Substitutions in a nanobody against a calcineurin-like phosphoesterase domain-containing protein

The target is a calcineurin-like phosphoesterase domain-containing protein from Prolixibacteraceae, possibly one domain of it, and the binder is a nanobody. Every structure and every binding outcome described here was computed by a model; none was measured.

Target sequence: MTVTFDTYREQQLNWLKQEVNSEEFRCAAAKIVVIHMPIIKDKNNWYGMAQLAQHYGPVLHNAGIDLMICRHMHNNLWIGTEKSGFNYPVIVCSNEDFMEVKLDSRRLNFKIRGKESQLVYYQSMVLE
Starting nanobody, numbered sequentially along the chain: QVKLEESGGGLVQAGGSLRLSCAASGRTSSIYNVGWFRQTPGKERELVAAIDWKDGHTHYADSVKGRFTISRDNAKSTVYLQMNSLKPEDTAVYYCAAHELFALYDYWGPGTQVTVSS

The two are predicted to dock like this:
Amino acid sequence: MTVTFDTYREQQLNWLKQEVNSEEFRCAAAKIVVIHMPIIKDKNNWYGMAQLAQHYGPVLHNAGIDLMICRHMHNNLWIGTEKSGFNYPVIVCSNEDFMEVKLDSRRLNFKIRGKESQLVYYQSMVLE
Amino acid sequence: QVKLEESGGGLVQAGGSLRLSCAASGRTSSIYNVGWFRQTPGKERELVAAIDWKDGHTHYADSVKGRFTISRDNAKSTVYLQMNSLKPEDTAVYYCAAHELFALYDYWGPGTQVTVSS
């Protein structure tokens, strides 16, 4: 059985649509997506990323996710809602660093530590 | 477009106190948070305290909790680090840094030396 690139993504999209409409998701205290590649609107996106932004982005946007976390390349990056093209920010953690995420009451805290376990970044968000 | 300048460093005896200031100028309205880092020779910079620019939420490294207090005065675009109960291991160059853009901490001050003698 052969699964093409587009067919696999259609199956993932259907699963995602069902997940974000589940009662478990709707009642979650924090809605975080962990994914390999950022789903953002960027005119320089290659075909696969542009397809993700076109099809997955609106579903995540309308579901009201709080944060997208990616592990990509060698850079730590922050893509705020003013630049993601959606209502969620994206944080990218370098492949060489470690990210910690903690929810305290209604505050989502995230940290990045370097190779020597030194703290290199902290940010928090108050969730609705 | 953000410029940061630290002040308040110096020499102090163990158990003493210092207050560092970080004056931010330029386009400060887009800042997410400001952090104080420190660096000793041969080690990487480490974040010791951070404050959210808009809601004032703070975070501290375990090594300084209860001794250091970060605060802000948004009218003066200034962030402070009150350092109490100082120890010789707090000796370092202290930098303030601001997160506004993609590179997490995009803007850095030139640093101020803190030396704690026993």

The first trial made the substitution A103P in CDR3, the third binding loop. In the starting design, which served as the first template, A103 made only slight contact with the target's N76. When A103P was assessed, the binder was predicted to underperform the template by a wide margin. The model no longer settled on a reliable placement for the nanobody, so there were no new contacts to read. Proline is rigid, and it may have disturbed the shape of a loop whose neighboring residues, F102 and L104, do touch the target. The template was unchanged.

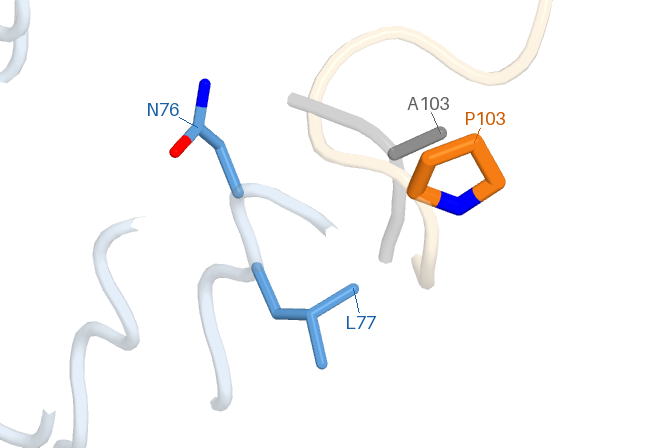
A103P in the binder, with the old side chain in gray, the new one in orange and the target's N76 and L77 in blue. Each close-up shows one of several predicted models, with close polar atoms joined by dashes; the text goes by what most predictions agree on, which may be fewer bonds.

The second trial, Y32F/Y105S, touched two loops. Y32, in CDR1, packed against the target's W78 and hydrogen-bonded to W78 and E82; Y105, in CDR3, packed against the target's Y121. I'd call Y32F/Y105S a clear loser for binding the target, as far as the prediction goes. Again the modelled complex lost its definition. Y32F removes a hydroxyl and Y105S removes a whole aromatic ring, but the pair was tried together, so the blame can't be divided. The starting design remained the template.

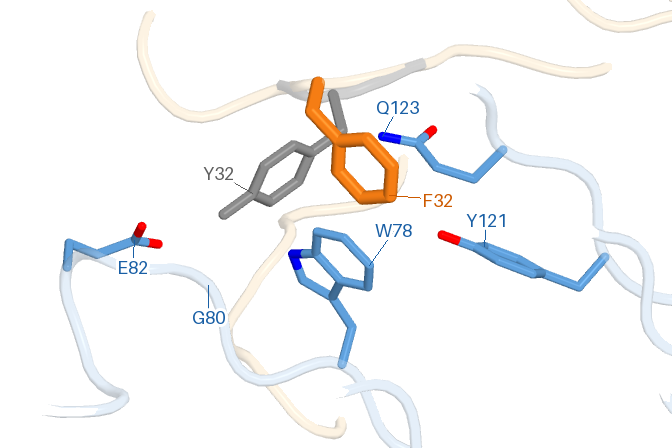
Y32F laid onto the earlier design's pose, near the target's W78, E82 and Q123.

The third trial was D52E/Y105N. D52, in CDR2, only grazed the target's S124, while Y105 held its place against the target's Y121. Per the model, D52E/Y105N probably impaired recognition of the target, and badly. No dependable pose came back. D52E keeps the negative charge, whereas Y105N gives up an aromatic ring, so the loss of the ring is the likelier problem, though this trial can't prove it. The template stayed put.

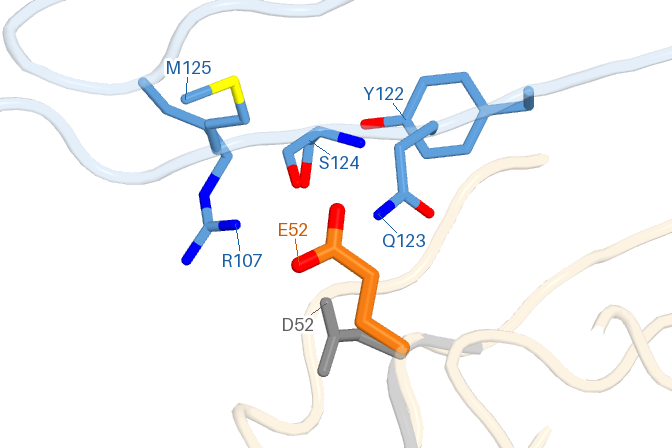
D52E laid onto the earlier design's pose, near the target's R107, Q123 and S124.

The fourth trial, D52R/L101F, returned to position 52 and added a CDR3 change. D52 had its light contact with the target's S124, and L101 had equally light contact with the target's W78 and K83. D52R/L101F seemed to diminish the predicted affinity greatly, and the model could not place the binder with confidence. One possible reason is charge: D52R puts a positive residue in the same loop as D55, which forms a salt bridge with the target's positive R107. L101F may have contributed too. Neither substitution was kept.

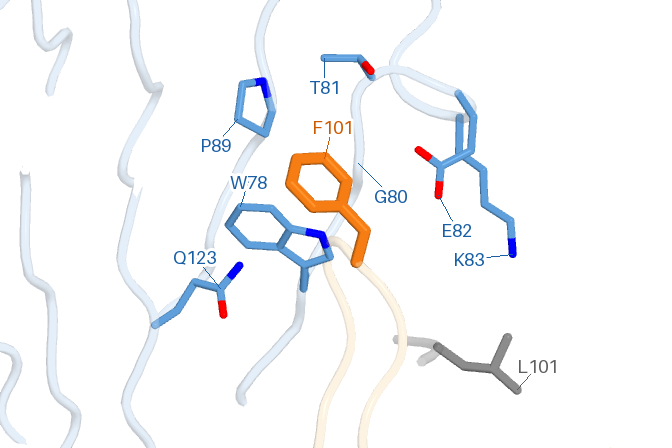
L101F laid onto the earlier design's pose, near the target's W78, E82 and K83.

The fifth trial was N33M alone. N33, in CDR1, used its side chain to hydrogen-bond to the backbone of the target's Y122 and to Q123. With N33M in place, predicted binding fell sharply, and the interface could no longer be modelled reliably. Methionine's side chain is nonpolar and can't replace those hydrogen bonds, which probably explains much of the loss. The template still had N33.

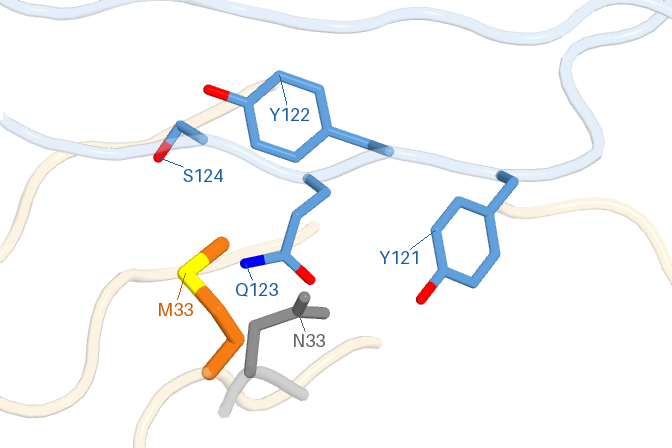
N33M in the binder, near the target's Y122 and Q123.

The sixth trial was H57Y, in CDR2. H57 packed against the target's R107 and Y122 and hydrogen-bonded to both. Carrying H57Y, the binder was, in relation to the template, improved in predicted binding. Y57 packed against R107 alone, so a simple tally of contacts doesn't explain the gain. It may help that tyrosine is a neutral aromatic, while histidine can carry a positive charge, which would be unwelcome beside an arginine. H57Y was carried forward, and the new template had Y57.

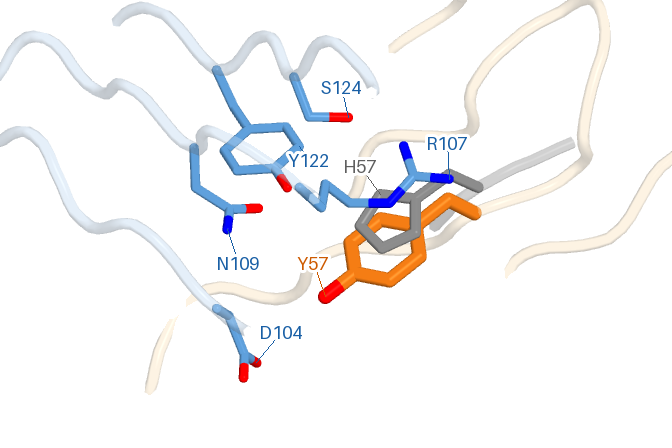
H57Y in the binder, near the target's R107 and Y122.

The seventh trial combined Y32L/D55Y/Y57F. In the new template, Y32 packed against the target's W78 and hydrogen-bonded to it, D55 formed a salt bridge with the target's R107, and Y57 packed against R107. When Y32L/D55Y/Y57F was assessed, the binder was predicted to fall far short of the template, with no trustworthy pose. D55Y removes the negative charge that paired with R107, a plausible source of trouble, but three changes at once leave the cause open. The template kept all three original residues.

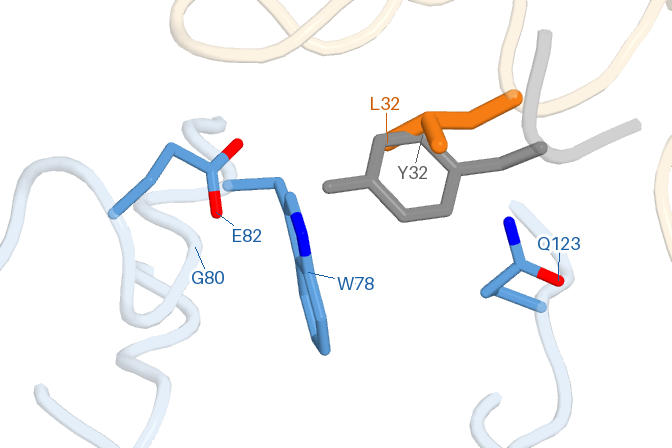
Y32L in the binder, near the target's W78, E82 and Q123.

The eighth trial was Y32S/Y105P. Y32 had the same contacts with the target's W78, and Y105 packed against the target's Y121 while its side chain hydrogen-bonded to the backbone of Y122. I'd call Y32S/Y105P a heavy loser for binding the target in the model's estimate. The predicted complex fell apart into uncertainty. Both substitutions remove an aromatic ring that had lain against the target, which fits the result without showing which mattered more. The template did not change.

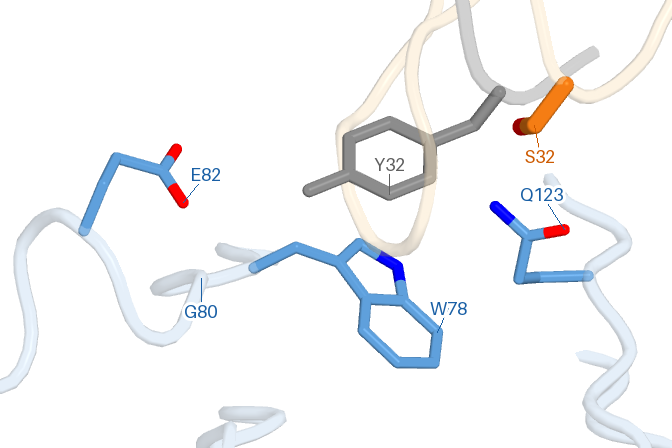
Y32S in the binder, near the target's W78, E82 and Q123.

The ninth trial isolated position 105 with Y105H. As before, Y105 packed against the target's Y121 and hydrogen-bonded to the backbone of Y122. Per the model, Y105H probably impaired recognition of the target severely, and once more no firm pose emerged. Histidine is aromatic and can hydrogen-bond, but it is smaller and more polar than tyrosine, so it may fill this spot poorly. Y105 stayed in the template.

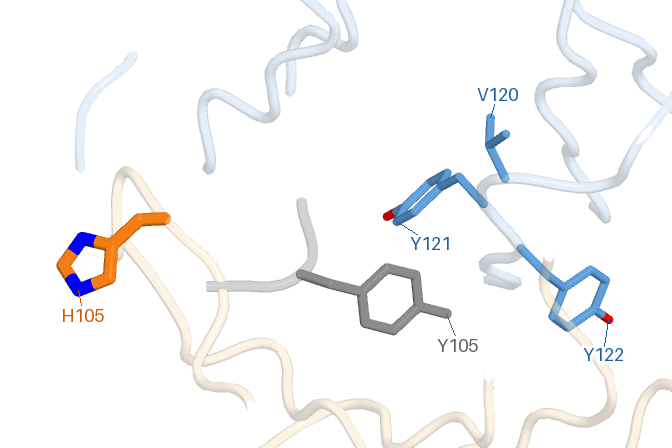
Y105H laid onto the earlier design's pose, near the target's Y121 and Y122.

The tenth trial was L104E, in CDR3. L104 packed against four target residues: N76, L77, W78 and Y121. L104E seemed to leave the predicted affinity about where it was. E104 kept only the packing on W78, and Y32 lost its contacts with W78. In exchange, Y32 hydrogen-bonded to the backbone of the target's S124, and D52 gained a salt bridge with R107 and a hydrogen bond to S124. N33 gave up its bond to the backbone of Y122. The new polar contacts may have offset the lost packing. With no gain predicted, L104 was retained.

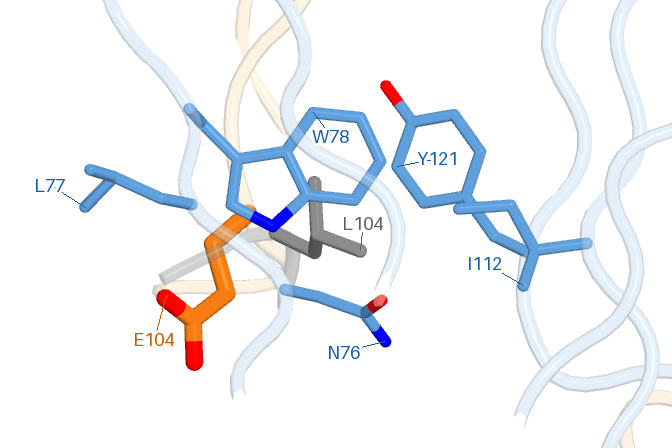
L104E in the binder, near the target's N76, L77, W78 and Y121.

The eleventh trial changed three CDR3 residues, L101N/A103G/L104M. L101 and A103 made only slight contact, with the target's W78 and N76 respectively, while L104 had its broad packing. With L101N/A103G/L104M in place, predicted binding rose. N101 packed against the target's E82 and K83 and formed a backbone-to-backbone hydrogen bond with G80; G103 formed one with W78, while F102 lost its own. M104 packed against the same four residues as L104. Small or polar residues at 101 and 103 may suit this edge of the target, but the three changes can't be separated. All three entered the template.

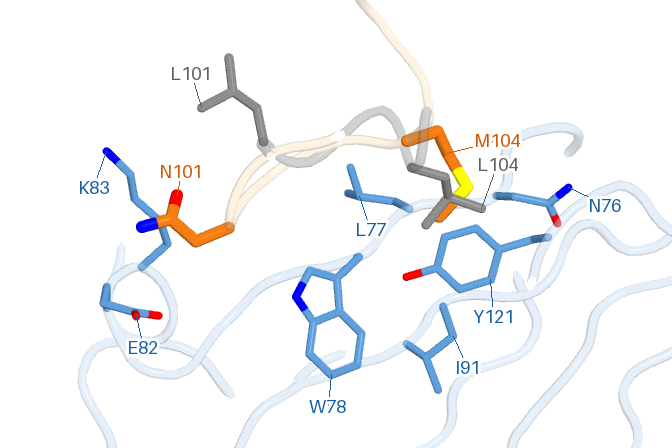
L101N and L104M in the binder, near the target's W78, E82, K83 and Y121.

The twelfth trial was F102Y. F102 packed against the target's L77, I79 and K83. Carrying F102Y, the binder was, in relation to the template, essentially unchanged in predicted binding. Y102 packed against the same three residues, and small packing gains appeared at L47 and Y57. The aromatic ring probably does the work here, with the added hydroxyl bringing little. F102 remained in the template.

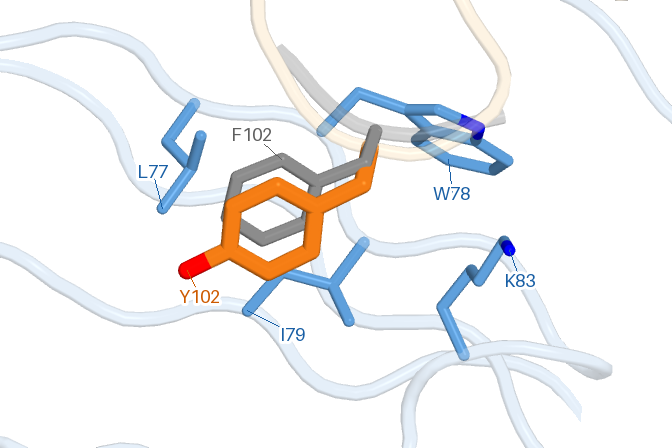
F102Y in the binder, near the target's L77, I79 and K83.

The thirteenth trial was Y57R, at the position where Y57 packed against the target's R107. When Y57R was assessed, the binder was predicted to do worse than the template. R57 still packed against R107, but with like charges close together, a likely cost. D52 gained a salt bridge with R107, yet Y32 and H99 lost their packing on the target's W78, and N33 lost its hydrogen bond to the backbone of Y122. Y57 was kept.

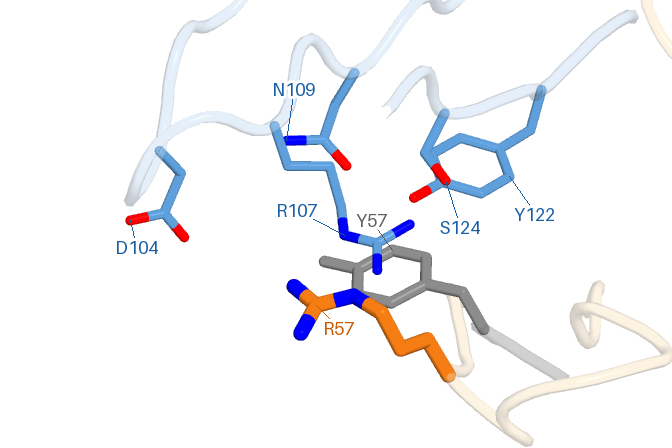
Y57R in the binder, near the target's R107 and Y122.

The fourteenth trial was N101Y/Y105H. N101 had its backbone bond to the target's G80 and its packing on E82 and K83; Y105 packed against Y121. I'd call N101Y/Y105H a marked loser for binding the target, by the model's reckoning, since the pose became unreliable. Y105H had been costly alone in an earlier template, so its smaller, more polar ring may be enough to account for this; the effect of N101Y remains unknown. The template was left alone.

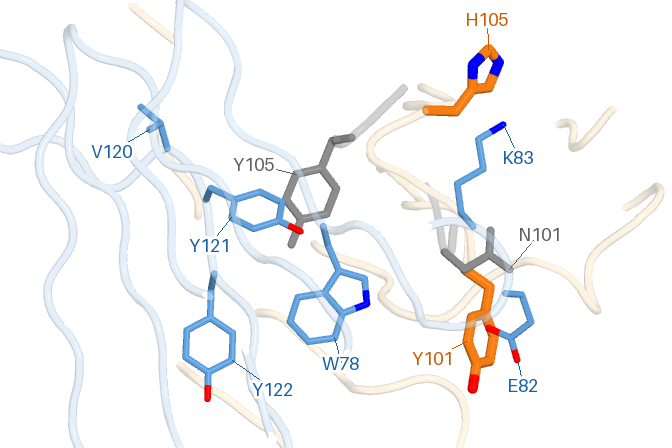
N101Y and Y105H in the binder, near the target's E82, K83, Y121 and Y122.

The fifteenth trial was D52E/T58G, both in CDR2. D52 just grazed the target's S124, and T58 had no steady contact. Per the model, D52E/T58G probably enhanced recognition of the target. E52 formed a salt bridge with R107 and hydrogen-bonded to Q123 and S124, while H59 newly packed against those last two. M104 lost its packing on W78. Glutamate carries the same charge as aspartate on a longer side chain, which may explain its better reach. G58 still touched nothing, and its share is unknown. Both substitutions were adopted.

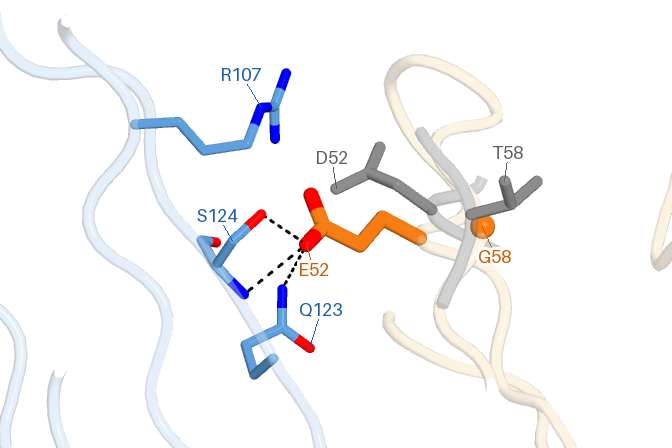
D52E and T58G in the binder, near the target's R107, Q123 and S124.

That last template was the best design overall, predicted to bind far better than the start. It combines D52E, H57Y, T58G, L101N, A103G and L104M.

Best design: QVKLEESGGGLVQAGGSLRLSCAASGRTSSIYNVGWFRQTPGKERELVAAIEWKDGYGHYADSVKGRFTISRDNAKSTVYLQMNSLKPEDTAVYYCAAHENFGMYDYWGPGTQVTVSS

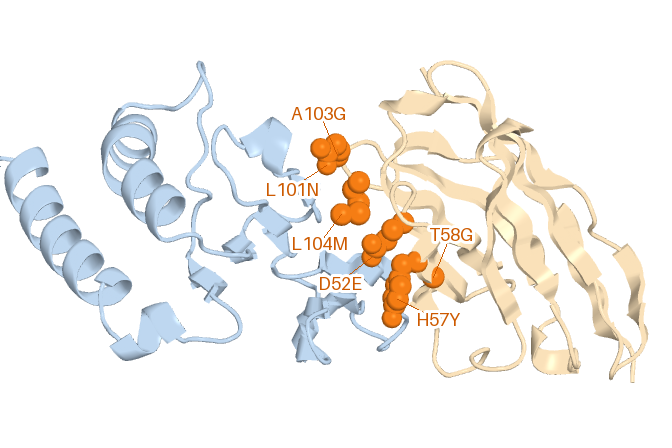
The whole complex, with the target in pale blue, the binder in pale orange and the side chains that differ from the start as orange spheres.

What does this target want from a binder? The predictions favor a tyrosine at 105, packed against the target's Y121: serine, asparagine, proline and histidine all went with large losses, although only histidine was tested alone. They favor a polar asparagine at 33, bonded to Y122 and Q123, over a greasy methionine. Around the target's positive R107, they favor negative charge at 52 and 55 and a neutral aromatic at 57. Arginine at 57 was predicted to hurt, and arginine at 52 is suspect, though it was tried only alongside another change.

An aromatic at 102, either phenylalanine or tyrosine, suits the patch formed by L77, I79 and K83. Tyrosine at 32 looks worth keeping against W78, but its replacements were never tested alone. Position 104 is more forgiving: glutamate was predicted to match leucine, and methionine did well in company. Asparagine at 101 and glycine at 103 belong to a favored set whose members were not separated, while proline at 103 is best avoided.